# Refining a minibinder against a Vibrio pyridoxamine 5'-phosphate oxidase domain protein

The target is a pyridoxamine 5'-phosphate oxidase N-terminal domain-containing protein from Vibrio.

Target sequence: MEIIEQDDRLNLDEFLTRPLYAFLASMSGNGACCSPVWFLWEDKKIWIISVKGDSFAKRVNESPNCSISIVDWDKDSGKSQHIGLRGTAELDEFDKVKANRLLSKYLGSEVLKWPQRFVDFQNSPGNVLVRFTPKSVVVRDQSYRFRG

Starting binder sequence: PSFGRELLRAAETGDATELAGVVRRLLAERGEAPLPFYDLFDEDSDYSPDVRRLHRLYQRLEEAESREEAARAVREAVQ

Modelled complex:
């Protein structure tokens, strides 16, 4: 993985622990698609849950070159932190342990409090993990402060 | 015998929790469970139109704050 730009104020590994949406850009025969996804940063890969029928998993399986953007922005404070990754995605066998680590990042560790759909789907056939391998990354802090 | 008629009957008296249970059963009959995430490009997905409709309805029922809101979601889903 090549680091194109790394802002001193922003640590990549820490940033990727935050419960943010990742935006996965993938190609189809009908042009580019941008899918909002939850993700897990582990083993220097970005892992994404895909259920049976998800269009983005089919797209990356056919055309593995893709990119991911992740933004942490707060209008009130002026926080504006971005990462952009280019790389390849592959389908991997569904793993409930990894999936639950991913889901816990966003929903918290008390599984009994989760909306039921995040539990029920895990036993259905056809789930996979999308494994994104970064080839290059930009880490940029563009935070601002209001005047006055 | 469409699932639409069953849902409309259930919506006459059921709250969001009861209606979500009906939708979960209808999905299970089709080999599905409620989805954790909503596919923005569902025109490219492998789901049938009826299965997509059931998934969208389930999400609305989980978030419904009243029986009236739940019944409206059902009516809109079966049109």
């Amino acid at each position: 993985m090549e680091i194109i730009e790394q802002d001193d104020r922003l640590n990549l590994d820490e940033f990727l622990t935050r419960p943010l949406y990742a935006f996965l850009a993938s190609m189809s025969g009908n042009g580019a698609c941008c899918s909002p996804v939850w993700f897990l940063w582990e083993d220097k890969k970005i892992w994404i849950i895909s259920v049976k029928g998800d269009s983005f998993a089919k797209r990356v399986n056919e055309s593995p070159n893709c990119s991911i953007s992740i933004v942490d922005w707060d209008k009130d404070s002026g926080k504006s932190q971005h990462i952009g990754l280019r790389g390849t995605a592959e389908l991997d066998e569904f793993d409930k342990v990894k999936a639950n680590r991913l889901l816990s990042k966003y929903l918290g560790s008390e599984v009994l409090k989760w909306p039921q759909r995040f539990v029920d789907f895990q036993n259905s056939p056809g789930n996979v993990l999308v494994r994104f391998t970064p080839k290059s990354v930009v880490v940029r802090d563009q935070s601002y402060r209001f005047r006055g | 015998p469409s699932f639409g008629r069953e849902l409309l009957r259930a919506a006459e008296t059921g709250d969001a929790t009861e209606l979500a249970g009906v939708v979960r059963r209808l999905l299970a009959e089709r080999g599905e469970a409620p989805l954790p995430f909503y596919d923005l490009f569902d025109e490219d997905s492998d789901y049938s139109p009826d299965v997509r409709r059931l998934h969208r309805l389930y999400q609305r029922l989980e978030e419904a704050e009243s029986r009236e809101e739940a019944a409206r979601a059902v009516r809109e889903a079966v049109q």

Every verdict on binding here comes from a prediction of the interface, so structures and outcomes alike are computed rather than measured.

## D44T and E62M

What happens when the binder loses two acids, through D44T in its loop and E62M in helix 3?

Prediction: The modelled interface deteriorates sharply, and the starting design remains the current lead. Binder Asp44 originally makes a backbone hydrogen bond to target Lys58, while binder Glu62 forms a salt bridge with target Arg117. Methionine cannot supply that charge, but the variant has no reliable placement, so the cause is uncertain.

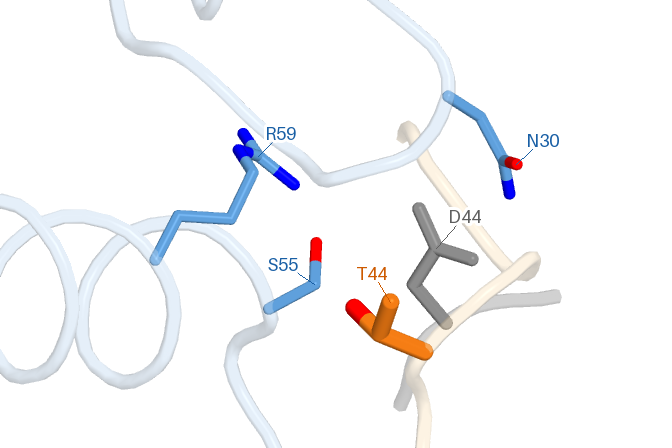
D44T beside target Asn30, Ser55 and Arg59, with the old side chain gray, the new one orange and target residues blue. Each close-up shows one of several predicted models, with close polar atoms joined by dashes; the text counts only contacts that most of the models share.

## S45N and Y47E

How does the binder's loop respond to S45N and Y47E?

Prediction: The modelled interface is essentially unchanged, and neither substitution is kept. Binder Asn45, like the serine, only grazes the target. Binder Glu47 gives up the tyrosine's contacts with target Lys52 and Gly53, and binder Asp46 loses its salt bridge to target Lys58, suggesting these interactions are dispensable here.

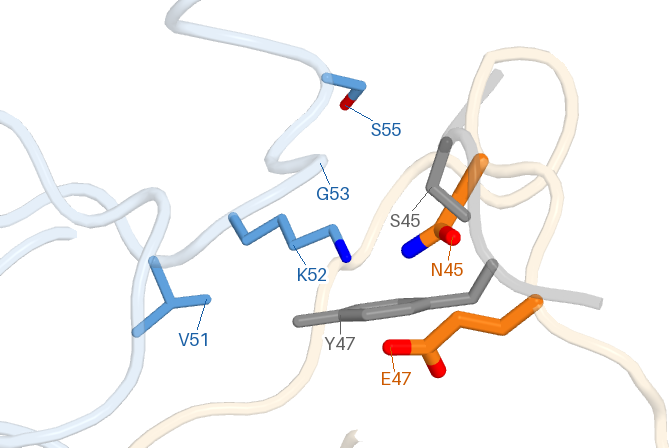
Y47E and S45N near target Val51, Lys52, Gly53 and Ser55.

## E29R, E32A, Q59F and R67P

What follows from combining E29R in helix 2, E32A in the loop, Q59F in helix 3 and R67P in helix 4?

Prediction: The modelled interface improves, making this variant the current lead. Binder Phe59 rests against target Arg117, which the glutamine hardly reaches. An aromatic ring suits arginine's flat charged group and may explain the gain, though no substitution is isolated. E32A removes a salt bridge to target Lys52, and binder positions 29 and 67 make no lasting contact. Binder Asp46 also gains a backbone hydrogen bond with target Gly53.

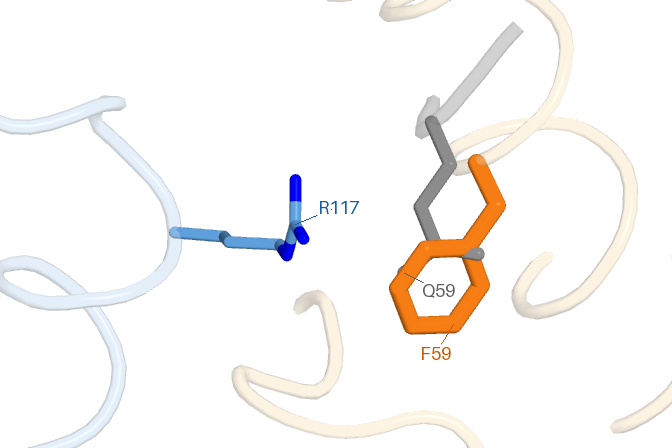
Q59F beside target Arg117.

## A33H and D39Q

How do the loop substitutions A33H and D39Q fare?

Prediction: The modelled interface deteriorates, so both are dropped. Binder His33 sits more snugly against target Ser124 than alanine does. Binder Gln39, however, trades the aspartate's hydrogen bonds with target Ser55 for one to the backbone of target Pro36, and binder Phe37, Leu40 and Phe41 each lose contact with part of the site. The longer side chain may unsettle the loop.

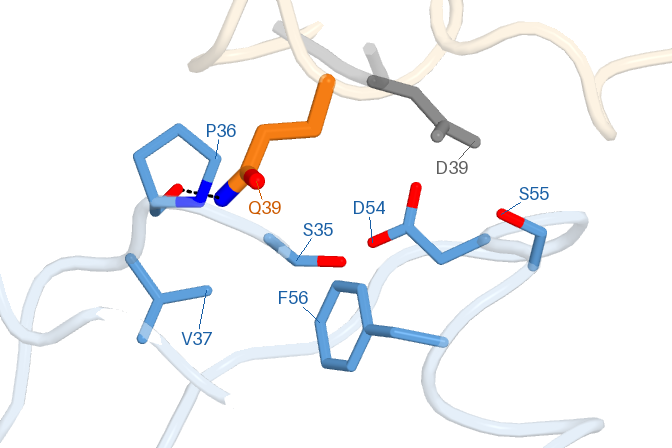
D39Q among target Ser35, Pro36, Asp54 and Ser55.

## L35F and L40P

What if two loop leucines become rings, through L35F and L40P?

Prediction: This pair makes the modelled interface deteriorate and is set aside. Binder Phe35 meets target Val51, Arg117 and Phe118 more fully than leucine, and binder Pro40 still touches target Pro36. Binder Asp39 finds new partners, but hydrogen bonds involving backbone atoms disappear at target Gly53, Ser55 and Arg117. Loop geometry may matter more than added packing.

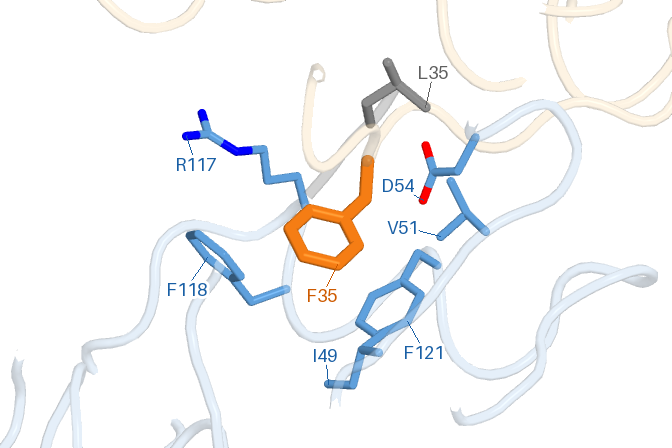
L35F near target Val51, Arg117, Phe118 and Phe121.

## P36I and D39L

What is the effect of placing branched hydrophobic residues in the loop with P36I and D39L?

Prediction: The modelled interface deteriorates severely, and the current lead stands. There, binder Pro36 nestles against target Val51, Phe118 and Phe121, while binder Asp39 hydrogen-bonds to target Ser55. The variant cannot be positioned with confidence. Losing either proline's rigidity or aspartate's hydrogen-bond acceptors could be responsible.

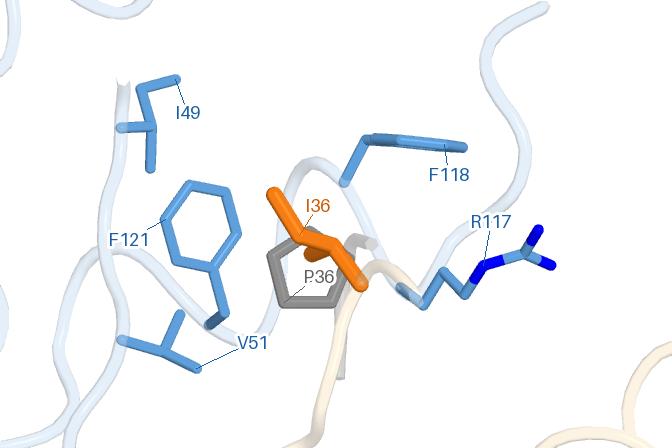
P36I near target Val51, Arg117, Phe118 and Phe121.

## A33Y

What does A33Y, in the binder's loop, do alone?

Prediction: A large deterioration of the modelled interface follows, so alanine stays. Binder Ala33 only brushes target Ser124, yet tyrosine leaves no dependable arrangement of the complex. That faint contact does not explain the result, although the ring may be hard to accommodate.

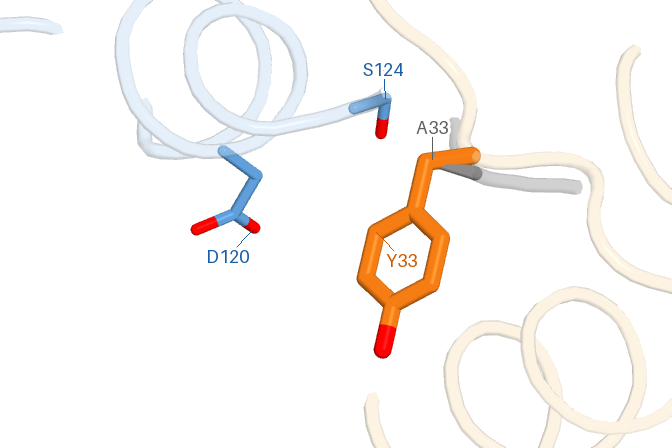
A33Y laid onto the earlier design's pose, beside target Asp120 and Ser124.

## R24H and D39N

How does R24H in helix 2 combine with D39N in the loop?

Prediction: The modelled interface deteriorates greatly, and neither is retained. Binder His24 replaces a salt bridge to target Asp120 with a hydrogen bond and packing. Binder Asn39 loses the aspartate's bonds to target Ser55, and backbone bonds from binder Phe41 and Asp46 also vanish. Since asparagine matches aspartate in size, the carboxylate itself may matter, despite lying near the negative target Asp54.

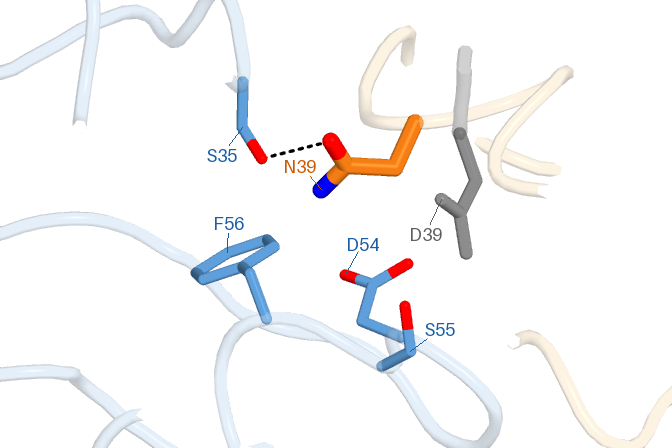
D39N among target Ser35, Asp54, Ser55 and Phe56.

## S45A and Y47L

What comes of removing two loop hydroxyls with S45A and Y47L?

Prediction: The modelled interface deteriorates, leaving the current lead in place. Binder Ala45 remains as peripheral as serine. Binder Leu47 still lies against target Gly53 but loses the tyrosine's hydrogen bonds to target Lys52 and Asp54. Binder Phe37 also parts from target Ile49, and binder Asp46 loses its salt bridge. Because the earlier Y47E variant is tolerated, losing tyrosine may not be the whole explanation.

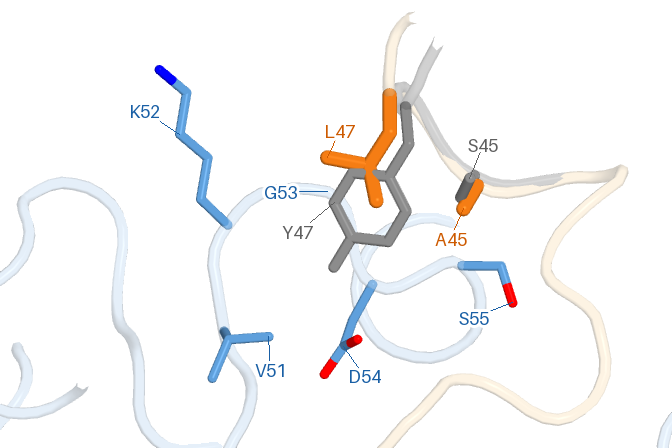
Y47L and S45A near target Lys52, Gly53, Asp54 and Ser55.

## L35F, P36F, F41D and Y47L

How does the loop handle L35F, P36F, F41D and Y47L together?

Prediction: With all four, the modelled interface deteriorates, and none carries forward. The binder shifts, its Phe35 and Phe36 occupying the hydrophobic patch while its Phe37 loses target Trp38, Ile49 and Phe118. Binder Asp41 abandons the phenylalanine's contacts with target Cys33, Cys34 and Ser55, and binder Leu47 retains only packing. The new rings seem to displace existing contacts.

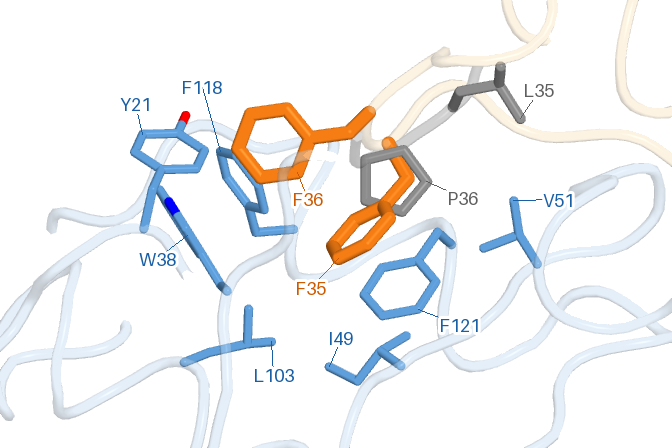
L35F and P36F among target Trp38, Ile49, Val51, Phe118 and Phe121.

## L35M and F37V

What happens with L35M and F37V, which keep both loop positions hydrophobic?

Prediction: The modelled interface deteriorates steeply, and the variant is discarded. In the current lead, binder Leu35 only skims the target, whereas binder Phe37 presses against target Trp38, Ile49 and Phe118. No trustworthy placement emerges for the variant, plausibly because valine is too short to span that patch.

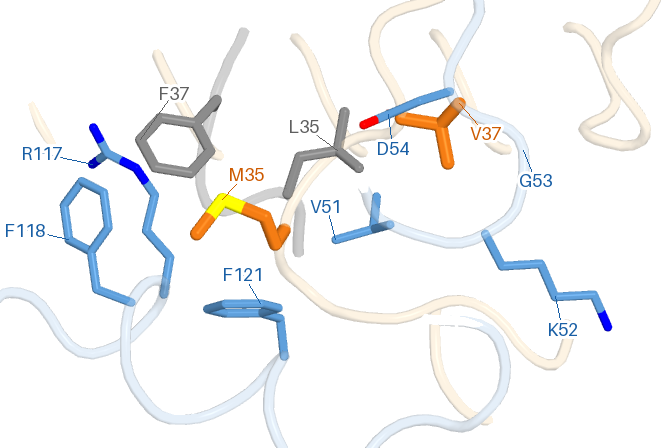
F37V and L35M laid onto the earlier design's pose, near target Val51, Arg117, Phe118 and Phe121.

## L35D, F37L, D39T and F41V

Where do the loop substitutions L35D, F37L, D39T and F41V take the design?

Prediction: The modelled interface deteriorates drastically, so the current lead holds. The variant, whose position is unresolved, lacks the rings that meet target Trp38 and Cys34 and the carboxylate that engages target Ser55. It also introduces charge at a position near target Val51. Any of these could contribute.

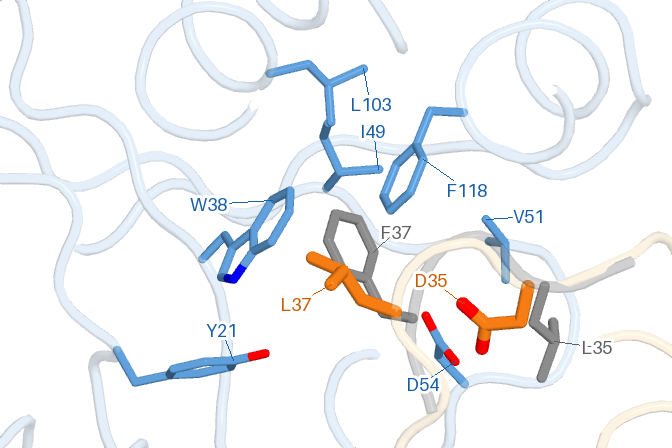
F37L and L35D near target Trp38, Ile49, Val51 and Phe118.

## E63L

Does E63L, in helix 3, make a difference?

Prediction: The modelled interface improves, and this variant becomes the current lead. Neither glutamate nor leucine at binder position 63 touches the target consistently, so direct contacts do not explain it. Leucine might stabilize the helix carrying binder Phe59 and Glu62.

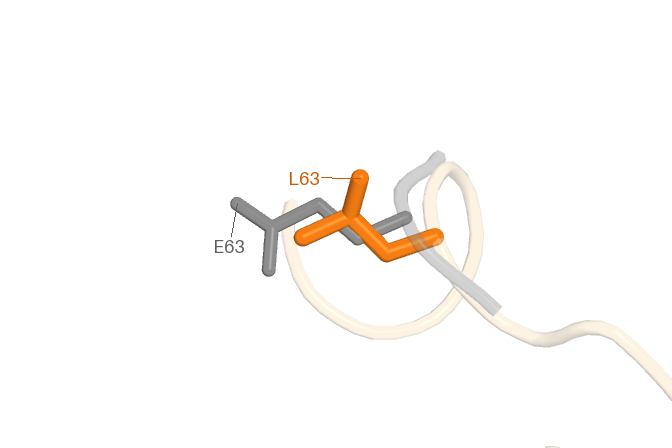
E63L, with no target residue close enough to be drawn.

## D44A and E62L

What results from D44A in the loop and E62L in helix 3?

Prediction: The modelled interface deteriorates sharply, and both acids stay. Binder Asp44 otherwise bonds through its backbone to target Lys58, and binder Glu62 pairs with target Arg117. As with D44T and E62M, the complex becomes uncertain. At least one acid appears important, but these paired substitutions cannot show which.

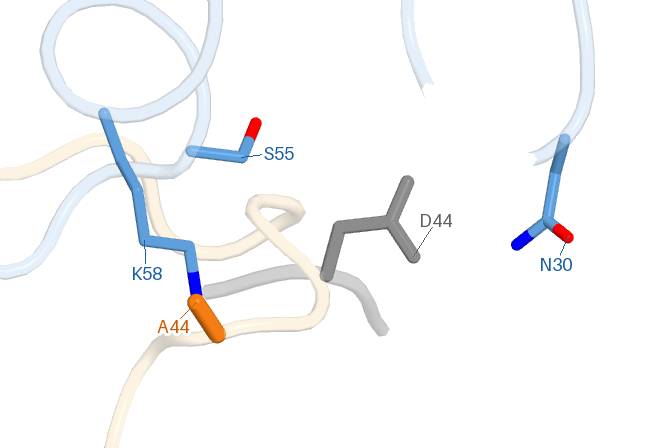
D44A laid onto the earlier design's pose, near target Asn30, Ser55 and Lys58.

## A33E, F37R, F41V and D46N

How does redistributing loop charge through A33E, F37R, F41V and D46N play out?

Prediction: The modelled interface suffers a severe deterioration, and nothing is kept. With no credible placement, explanations are tentative. Arginine probably suits the hydrophobic site of binder Phe37 poorly, valine offers less surface to target Cys33, Cys34 and Arg59, and asparagine cannot form a salt bridge with target Lys58. Binder Ala33 has little contact to lose.

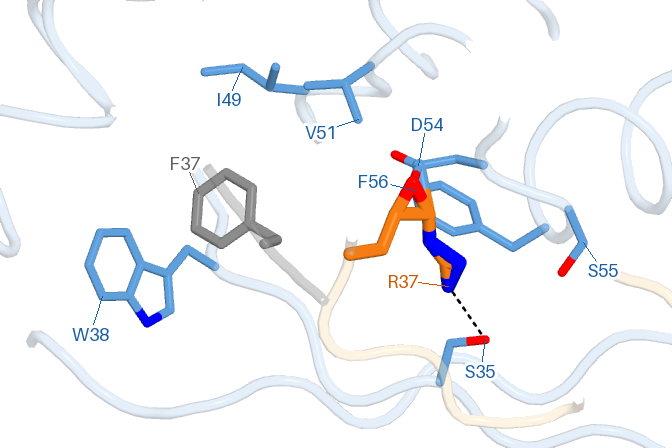
F37R near target Trp38, Ile49, Val51 and Asp54.

## A33S, L35R, F41D and Y47E

What if A33S, L35R, F41D and Y47E make the loop more polar?

Prediction: The modelled interface deteriorates, and the current lead continues. Binder Ser33 hydrogen-bonds to target Ser124, while binder Arg35 and Asp41 form salt bridges with target Asp54 and Arg59, respectively. These gains apparently fail to offset lost packing against target Cys33, Cys34 and Ile49 and the loss of the tyrosine's hydrogen bonds.

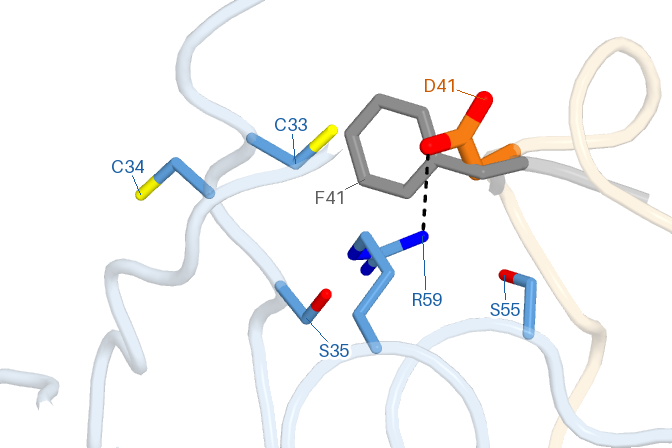
F41D among target Cys33, Cys34, Ser55 and Arg59.

## F37V and F59L

What happens when two phenylalanines become aliphatic, with F37V in the loop and F59L in helix 3?

Prediction: The modelled interface deteriorates greatly, so both rings remain. Binder Leu59 still contacts target Arg117, though binder Tyr58 no longer does. Binder Val37 loses target Trp38, Ile49 and Phe118 and merely grazes target Pro36, making F37V the likelier cause.

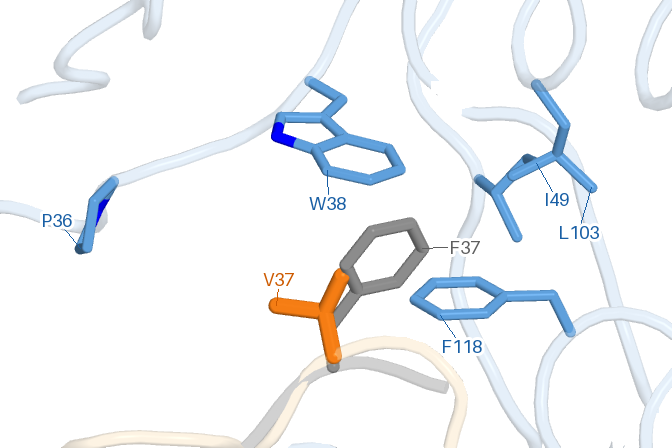
F37V near target Pro36, Trp38, Ile49 and Phe118.

## A20R and P49E

What do the added charges of A20R in helix 2 and P49E in helix 3 bring?

Prediction: The modelled interface improves, and both join the current lead. Neither position has a persistent target contact before or after, but binder Arg24 regains a salt bridge with target Asp120. An indirect effect on the helices is plausible, though the two contributions cannot be separated.

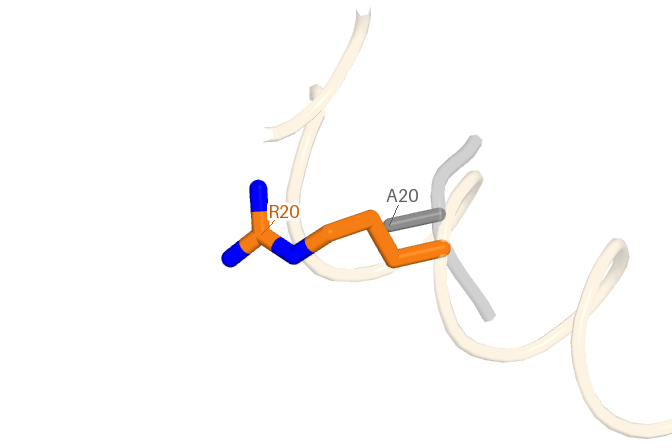
A20R, with no target residue close enough to be drawn.

## The resulting design and what the target wants

The best design carries A20R, E29R, E32A, P49E, Q59F, E63L and R67P. Its modelled interface is confidently predicted and greatly improved over the start.

Final binder sequence: PSFGRELLRAAETGDATELRGVVRRLLARRGAAPLPFYDLFDEDSDYSEDVRRLHRLYFRLELAESPEEAARAVREAVQ

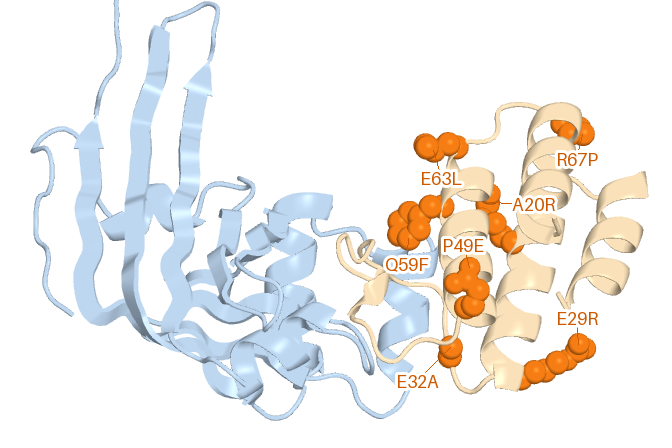
The whole final complex, with the target pale blue, the binder pale orange and side chains that differ from the start as orange spheres.

The predictions favor a binder loop that combines hydrophobic packing with well-placed hydrogen bonds. Binder Pro36 supplies a compact ring for target Val51, Phe118 and Phe121. Binder Phe37 offers a large aromatic surface to target Trp38, Ile49 and Phe118, as binder Phe41 does to target Cys33, Cys34 and Arg59. The short carboxylate of binder Asp39 suits target Ser55. Binder Asp44, Asp46 and Tyr47 engage the target between Lys52 and Lys58, with mixed evidence on the need for the last two.

From the binder's helices, the favored arrangement places aromatic Tyr58 and Phe59 and acidic Glu62 around target Arg117, and basic Arg24 opposite target Asp120. Most of these preferences rest on modelled contacts and combined substitutions.

The predictions disfavor shrinking or charging the loop's phenylalanines, replacing binder Pro36 or Asp39, putting tyrosine at binder position 33, and removing binder Asp44 and Glu62 together. They favor preserving the loop's central contacts while adjusting the surrounding helices, even at positions with no direct hold on the target.